The site on the transcriptional regulator MraZ, from Alphaproteobacteria, poses a problem of mixed chemistry. Nonpolar side chains lie among lysines and arginines, spread over helices, strands and loops. A binder has to cover the greasy surfaces while finding partners for the polar groups it takes away from water.

Target sequence, possibly one domain of the protein: MPLFMSKYTNKVDRKGRVSVPAQFRAALPSGFQKSIVVYQAVNHDAVECCDLLHIEKVNDSFEGFAPYSDEHDEFSLALMSGLVELTFDGNGRIILPQDLMEFAGITEYATFAGKGKTFQVWEPEAFKQELEKARNKVKEKRSMLRFRPDINSGSDKGGDNDRS

Starting design, a minibinder of 76 residues: SKKEVVAMIAEAENYSLEIQELVFLAQLVYVYPANEDLVTDDYGVYNDEAAFDGLTDEEFEEFEELIKEILAYAQQ

The predicted pose of the binder on its target:
Amino acid sequence: MPLFMSKYTNKVDRKGRVSVPAQFRAALPSGFQKSIVVYQAVNHDAVECCDLLHIEKVNDSFEGFAPYSDEHDEFSLALMSGLVELTFDGNGRIILPQDLMEFAGITEYATFAGKGKTFQVWEPEAFKQELEKARNKVKEKRSMLRFRPDINSGSDKGGDNDRS
Amino acid sequence: SKKEVVAMIAEAENYSLEIQELVFLAQLVYVYPANEDLVTDDYGVYNDEAAFDGLTDEEFEEFEELIKEILAYAQQ
């Protein structure tokens, strides 16, 4: 299972070509190291990236026989239709599709940020602004993590893990 | 230790998306501001522990405590 960590910024050429960090390429699963899958990130104006094996696992989770009418499931299916597979060249570079660059505001530089099983590609100034917003979010979330509300089974709130 | 923190971050990937987003948020606050913008590092040996090289001991301890709190929350 890949683990994408750390932040890297690389120059994007006029054709949208950019080097993917060597550490991220090395973290790709055996047998899946020639390409990545890219799409619009759900919660950010950024490009989400992962290996094809991760996408296959996500797709399998949607084929269960107990479908729910949640908007999440419908959004996830629409996301799958927007996936693009990009093959690395001999120097570990990809060519970002123009529509994804426009979505993320990427022009001359791209910041690659690890996110665990995926990584994201950002316009660098937009990423800097996200870092600034994150400081307030952590302070709020950390207070909640240390003080658990009185959550007994059978309350009207459900499980703690679903609070995001 | 840095090795233990890497293992904890990897463990968090086995939990819900909420937990994974909390770990990412922790990295956005504590780790990524201290990362140098490395434009080329193809043969700089980057292991996962190197992600923390920009943090002071105090910053790393604060990050480690937050990751432990997230995992404790996840295990309930």
């Amino acid at each position: 299972m890949p683990l994408f960590m750390s932040k890297y910024t690389n120059k994007v050429d006029r054709k949208g070509r950019v080097s993917v960090p060597a550490q991220f390429r090395a973290a790709l699963p055996s047998g899946f190291q020639k390409s990545i899958v890219v799409y619009q990130a759900v919660n950010h104006d950024a490009v989400e990236c992962c290996d094809l094996l991760h996408i296959e696992k996500v797709n399998d989770s949607f084929e269960g026989f107990a479908p729910y009418s949640d908007e999440h499931d419908e959004f996830s299916l629409a996301l799958m239709s927007g996936l693009v597979e990009l093959t690395f060249d001999g120097n570990g570079r990809i060519i970002l599709p123009q529509d994804l660059m426009e979505f993320a505001g990427i022009t001359e530089y791209a910041t690659f940020a690890g996110k665990g099983k995926t990584f994201q590609v950002w316009e660098p100034e937009a990423f800097k602004q996200e870092l600034e917003k994150a400081r307030n979010k952590v302070k709020e979330k950390r207070s909640m993590l240390r003080f658990r509300p009185d959550i007994n089974s059978g309350s009207d709130k459900g499980g703690d893990n679903d609070r995001s | 230790s840095k090795k233990e923190v890497v293992a904890m971050i990897a463990e968090a990937e086995n939990y819900s998306l909420e937990i994974q987003e909390l770990v990412f948020l922790a990295q956005l606050v504590y780790v990524y501001p201290a990362n140098e913008d490395l434009v080329t590092d193809d043969y700089g040996v980057y292991n996962d522990e190197a992600a923390f090289d920009g943090l002071t001991d105090e910053e790393f301890e604060e990050f480690e405590e937050l990751i432990k709190e997230i995992l404790a929350y996840a295990q309930q």

All structures and all shifts in binding described here are computed, and none has been checked by experiment. Each variant is compared with its parent, the best design up to that point.

## Variant 1

Changing asparagine 35 to aspartate and leucine 38 to glutamate makes predicted affinity decrease sharply. In the parent, these loop residues lie against target Lys7 and Tyr8 respectively, and Asn35 hydrogen bonds to the Lys7 backbone. The variant cannot be placed reliably, so its contacts are unknown. Trading an amide and a hydrocarbon for two carboxylates could disturb both interactions.

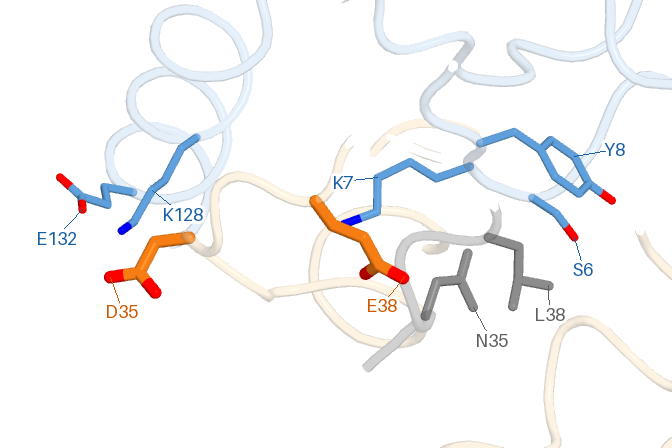
Leucine 38 to glutamate and asparagine 35 to aspartate are overlaid on the parent's pose near target Lys7 and Tyr8, with old side chains gray, new ones orange and target residues blue. Each close-up shows one of several predicted models, with close polar atoms joined by dashes; the text follows the consensus of the predictions, so the two can differ.

## Variant 2

Leucine 38 to asparagine, with aspartate 42 to tyrosine, ranks worse. The parent's Leu38 rests on target Tyr8, whereas its Asp42 has no consistent partner. The new binding mode is again uncertain. Both polar replacements of Leu38 accompany a decline, which suggests that its nonpolar contact matters, but neither is tested alone.

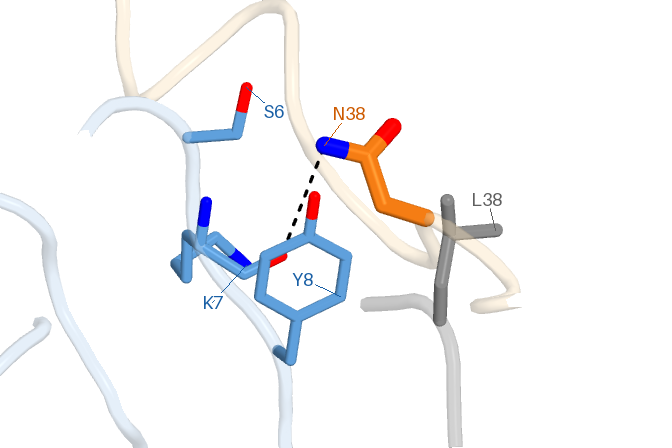
Leucine 38 to asparagine is shown beside target Ser6, Lys7 and Tyr8.

## Variant 3

With leucine 22 to histidine and glutamate 62 to lysine, the modelled interaction gets much weaker. Leu22, in the binder's second helix, lies against target Lys141 in the parent, while Glu62 in the fourth helix makes no lasting contact. Added positive charge may suit this basic site poorly, but there is no trustworthy model of the complex to confirm it.

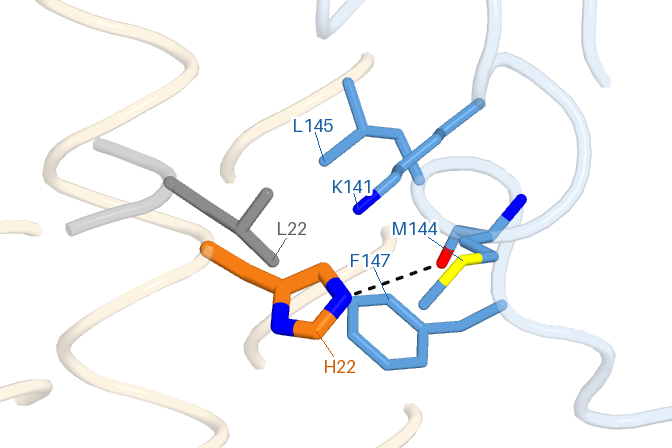
Leucine 22 to histidine appears with target Lys141, Met144, Leu145 and Phe147.

## Variant 4

Asparagine 35 to glutamine, together with threonine 40 to aspartate, is predicted to be advantageous. Gln35 retains the packing and hydrogen bond to target Lys7, adds a bond to it through its own backbone, and reaches target Ser6. Binder residue 40 only grazes target Asn10, before and after. The contacts point toward the longer amide, although the two effects cannot be separated. Both substitutions are carried forward.

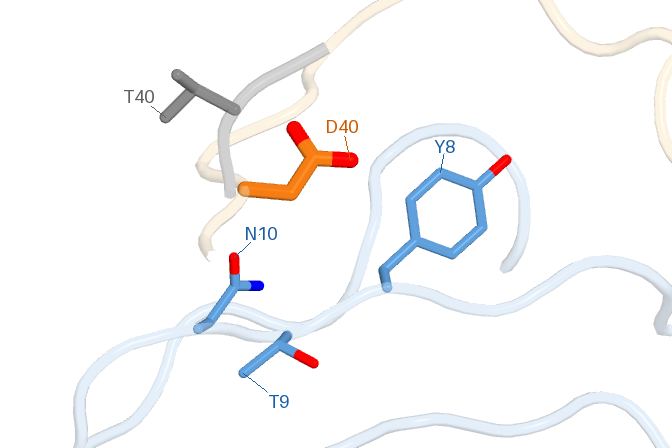
Threonine 40 to aspartate is drawn near target Tyr8, Thr9 and Asn10.

## Variant 5

Glutamine 35 to aspartate, made alone, decreases predicted affinity. The hydrogen bonds to target Lys7 and the packing on Ser6 give way to a marginal contact with Lys7. An acid might seem a natural partner for lysine, but aspartate is shorter and its side chain cannot donate a hydrogen bond. This loop position appears to prefer an amide, and Gln35 stays.

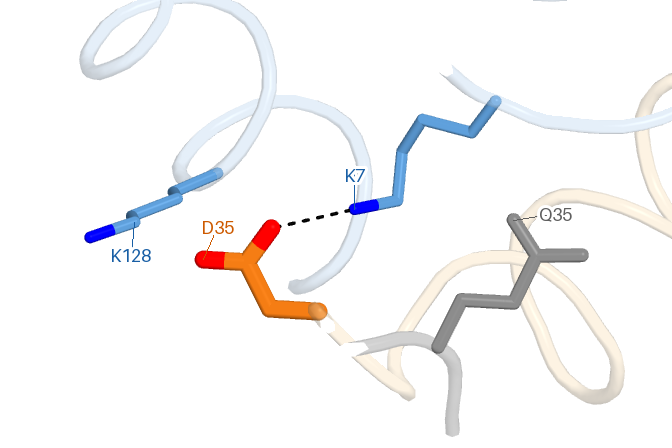
Glutamine 35 to aspartate is shown near target Lys7 and Lys128, with the parent overlaid on the new pose.

## Variant 6

The pairing of alanine 50 to tyrosine and phenylalanine 52 to tryptophan ranks worse. In the binder's third helix, Tyr50 finds no stable partner, and Trp52 meets target Met5 as phenylalanine does. Binder Ala51 loses Met5, and binder Tyr46 moves from target Gln23 to Tyr8. The added bulk seems to shift this segment without improving its fit.

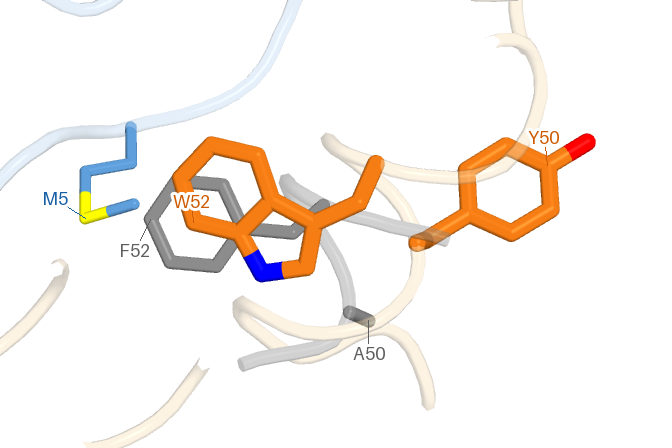
Phenylalanine 52 to tryptophan and alanine 50 to tyrosine appear with target Met5.

## Variant 7

Tyrosine 32 to leucine is predicted to be damaging. From the second helix, leucine still contacts target Ser6, Lys7 and Phe127, and its backbone bonds to Lys7. It has no hydroxyl, however, and the hydrogen bond to the backbone of target Gly114 disappears. Tyrosine probably suits this spot because it combines a broad ring with a polar tip.

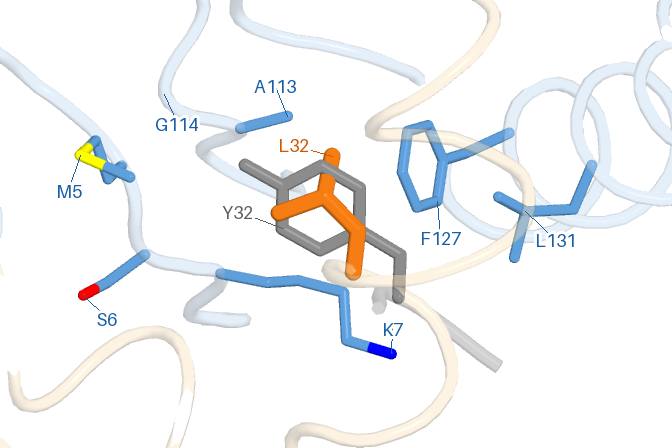
Tyrosine 32 to leucine is seen among target Ser6, Lys7, Gly114 and Phe127.

## Variant 8

After leucine 28 to valine and proline 33 to alanine, both in the second helix, the modelled interaction gets weaker. Val28 keeps target Phe127 and Leu131 but falls short of Ala134, and binder Leu25 loses target Val138. Binder Ala33 and Tyr32 gain packing on target Leu131 and Gly114 respectively, which apparently does not make up for thinner coverage of the target helix.

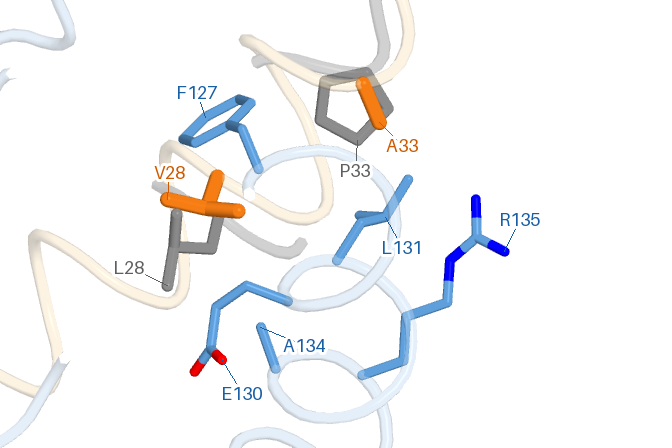
Leucine 28 to valine and proline 33 to alanine are shown with target Phe127, Leu131 and Ala134.

## Variant 9

Aspartate 40 to valine, combined with tyrosine 46 to aspartate, ranks far worse. In the parent's loop, Tyr46 hydrogen bonds to the backbone of target Leu3 and leans on target Gln23. Asp46 merely brushes Gln23, which Val40 now contacts, and binder Ala51 leaves target Met5. The loop seems to rearrange, and either substitution could be responsible.

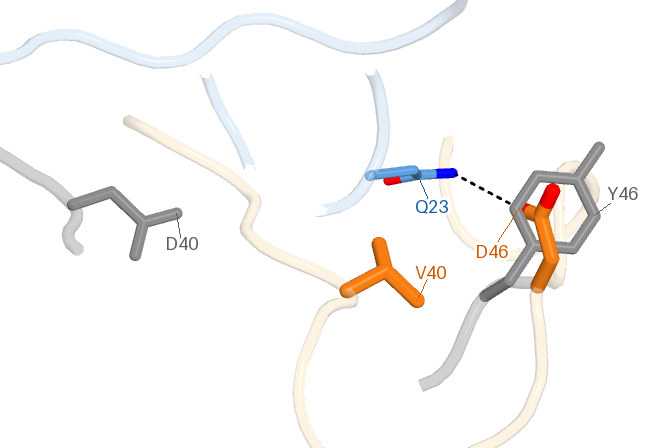
Aspartate 40 to valine and tyrosine 46 to aspartate are drawn near target Gln23, with the parent overlaid on the new pose.

## Variant 10

Glutamine 76 to methionine is predicted to be tolerated, with no clear gain or loss. The binder's last residue goes from skimming target Arg148 to packing against both it and Pro149, while contacts elsewhere are both gained and lost. A chain end may be too mobile for extra packing to count for much. The parent keeps Gln76.

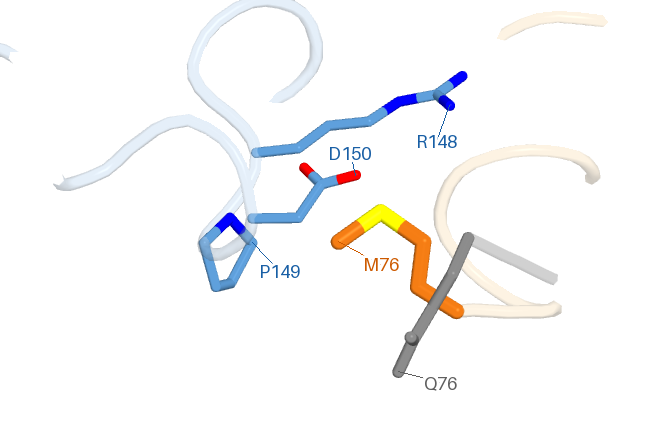
Glutamine 76 to methionine appears beside target Arg148, Pro149 and Asp150.

## Variant 11

Phenylalanine 24 to tyrosine and tyrosine 73 to histidine leave predicted affinity about level. In the second helix, Tyr24 keeps target Lys115 and Gln120, exchanges His44 for Gly114, and hydrogen bonds to Gln120. In the fourth, His73 preserves the contact with target Leu145. The new bond may only repay the cost of removing water from the hydroxyl, or the substitutions may offset each other. Neither is retained.

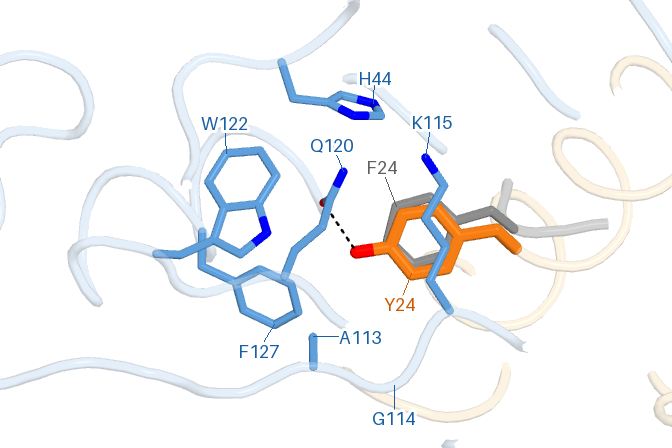
Phenylalanine 24 to tyrosine is shown among target His44, Gly114, Lys115 and Gln120.

## Variant 12

With glutamate 13 to glutamine, predicted affinity increases. In the parent, this first-helix glutamate lies against target Lys117 without forming a salt bridge. Glutamine also reaches target Gly116, hydrogen bonds to the Lys117 backbone, and bonds to that residue through its own backbone. An amide can donate as well as accept, which plausibly suits this target loop better than a charge does. Gln13 joins the parent.

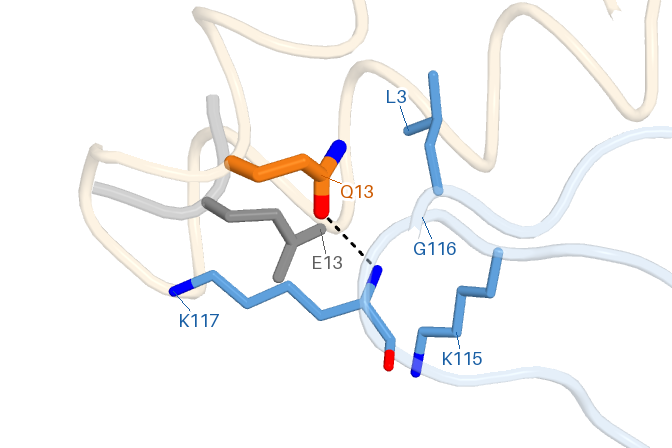
Glutamate 13 to glutamine is drawn with target Leu3, Lys115, Gly116 and Lys117.

## Variant 13

Leucine 66 to phenylalanine, with isoleucine 70 to asparagine, is predicted to be severely damaging. Phe66 adds target Val138 to its contact with Arg142, and residue 70 remains at the fringe of target Leu145. Binder Glu69 loses its salt bridge to target Arg146, and binder Pro33 loses target Leu131. A bulkier ring and a newly polar neighbour may unsettle the fourth helix, though their shares are unknown.

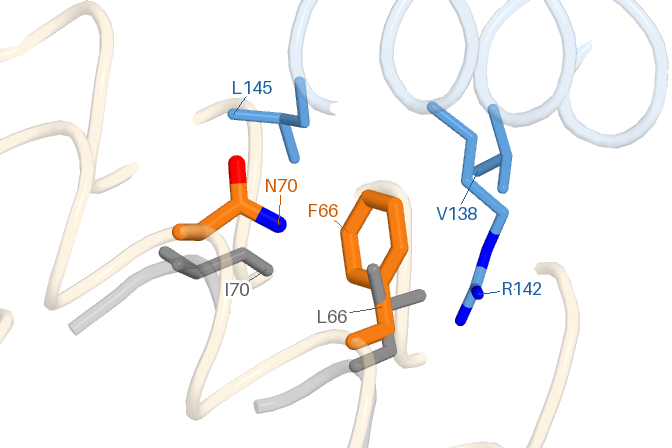
Leucine 66 to phenylalanine and isoleucine 70 to asparagine appear near target Val138, Arg142 and Leu145.

## Variant 14

Asparagine 47 to glycine and aspartate 48 to proline make the modelled interaction stronger. Where Asn47 has no regular partner, the Gly47 backbone hydrogen bonds to target Gln23, although binder Tyr46 stops packing there. Pro48 keeps the contact with target Met5. Glycine permits tight turns and proline often fits the start of a helix, so the pair may shape the entry into the third helix. Both are carried forward.

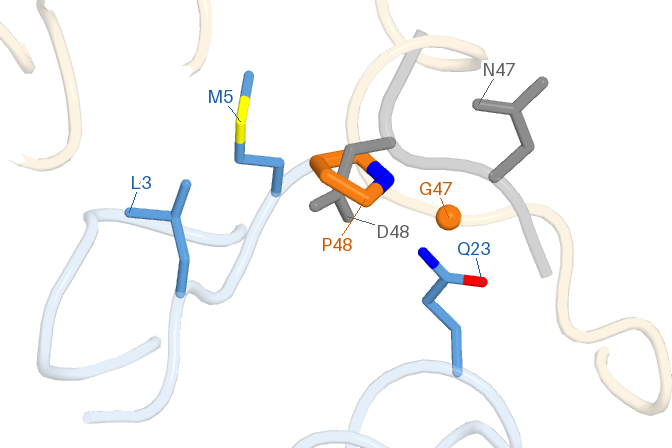
Aspartate 48 to proline and asparagine 47 to glycine are shown with target Leu3, Met5 and Gln23.

## Variant 15

Glutamine 27 to methionine ranks better. In the second helix, glutamine makes only glancing contact with target Met5, Gly114 and Lys115, whereas methionine settles against Lys115. Lysine has a hydrocarbon stem below its charged tip, and a flexible nonpolar side chain is probably well suited to covering it. This variant becomes the parent.

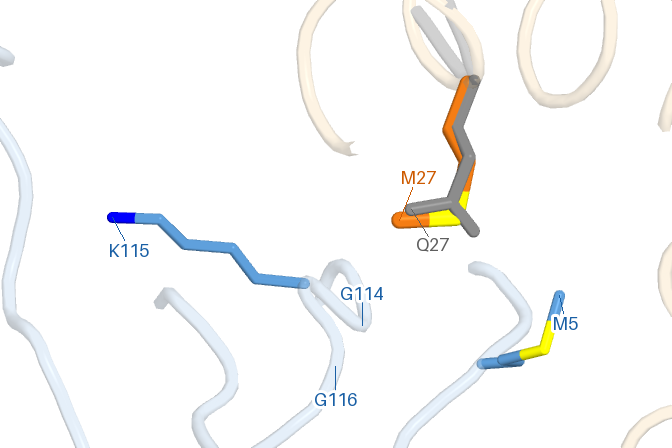
Glutamine 27 to methionine is seen beside target Met5, Gly114, Lys115 and Gly116.

## Variant 16

Glycine 47 to asparagine, along with alanine 51 to serine, decreases predicted affinity. Residue 47 keeps its backbone bond to target Gln23, while Ser51 stays on target Met5 and swaps packing on Ser6 for hydrogen bonds. Other contacts form too, but binder Asp40 loses its bond to target Lys11, and binder Asp42 loses its bond to target Asn10 and its packing on Pro21. These losses along the loop may outweigh the gains.

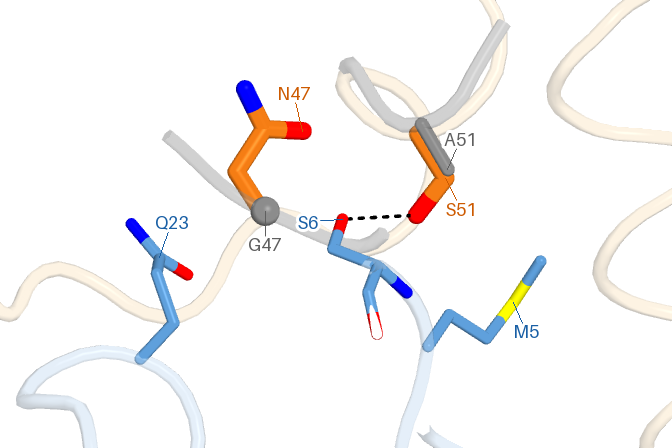
Alanine 51 to serine and glycine 47 to asparagine are drawn near target Met5, Ser6 and Gln23.

## Variant 17

On changing glutamate 21 to histidine, the modelled interaction gets weaker. The salt bridge from the second helix to target Lys115 is replaced by a faint contact with target His44. Histidine is mostly neutral, so the missing charge pair is the likeliest cause, although binder Leu25, Asp40 and Asp42 also lose interactions. Glu21 stays.

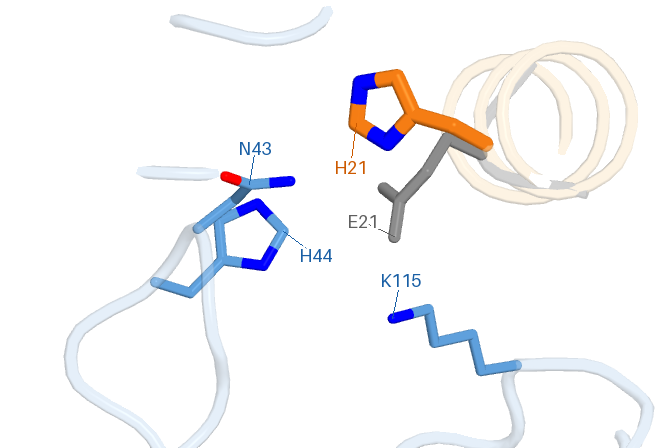
Glutamate 21 to histidine appears with target Asn43, His44 and Lys115.

## The resulting design

Variant 15 is the best overall and ranks far better than the start. It differs from the start by Gln13, Met27, Gln35, Asp40, Gly47 and Pro48, and its interface is predicted with confidence.

Final sequence: SKKEVVAMIAEAQNYSLEIQELVFLAMLVYVYPAQEDLVDDDYGVYGPEAAFDGLTDEEFEEFEELIKEILAYAQQ

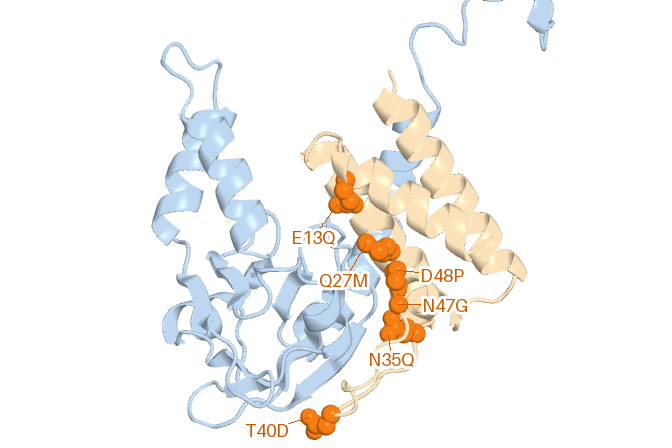
The whole final complex is shown with the target pale blue, the binder pale orange and the side chains that differ from the start as orange spheres.

The predictions favor a second helix with a broad nonpolar face. Binder Leu22, Leu25, Leu28 and Val29 cover the target helix from Phe127 to Lys141, and Tyr32 adds a ring with a hydroxyl for target Gly114. Target Lys115 is best served by both a charge partner, Glu21, and a nonpolar one, Met27. On the fourth helix, Glu65 and Glu69 pair with target arginines, and the models prefer keeping Leu66 and Ile70.

Where the binder meets target backbone near Lys117 and Lys7, they favor glutamine over the acids tried at positions 13 and 35. The preferred loop runs Leu38, Asp40 and Asp42 along the target strand, retains Tyr46, and turns through Gly47 and Pro48 to bring Ala51 and Phe52 onto target Met5, although this evidence comes from paired substitutions.

The predictions argue against removing the charge at binder position 21 or replacing Tyr32 with leucine and, less certainly, against shortening Leu28, making position 38 polar or enlarging the third helix. They also suggest that a nearby lysine is not reason enough to add an acid, since its backbone or hydrocarbon stem may be the part that needs a partner.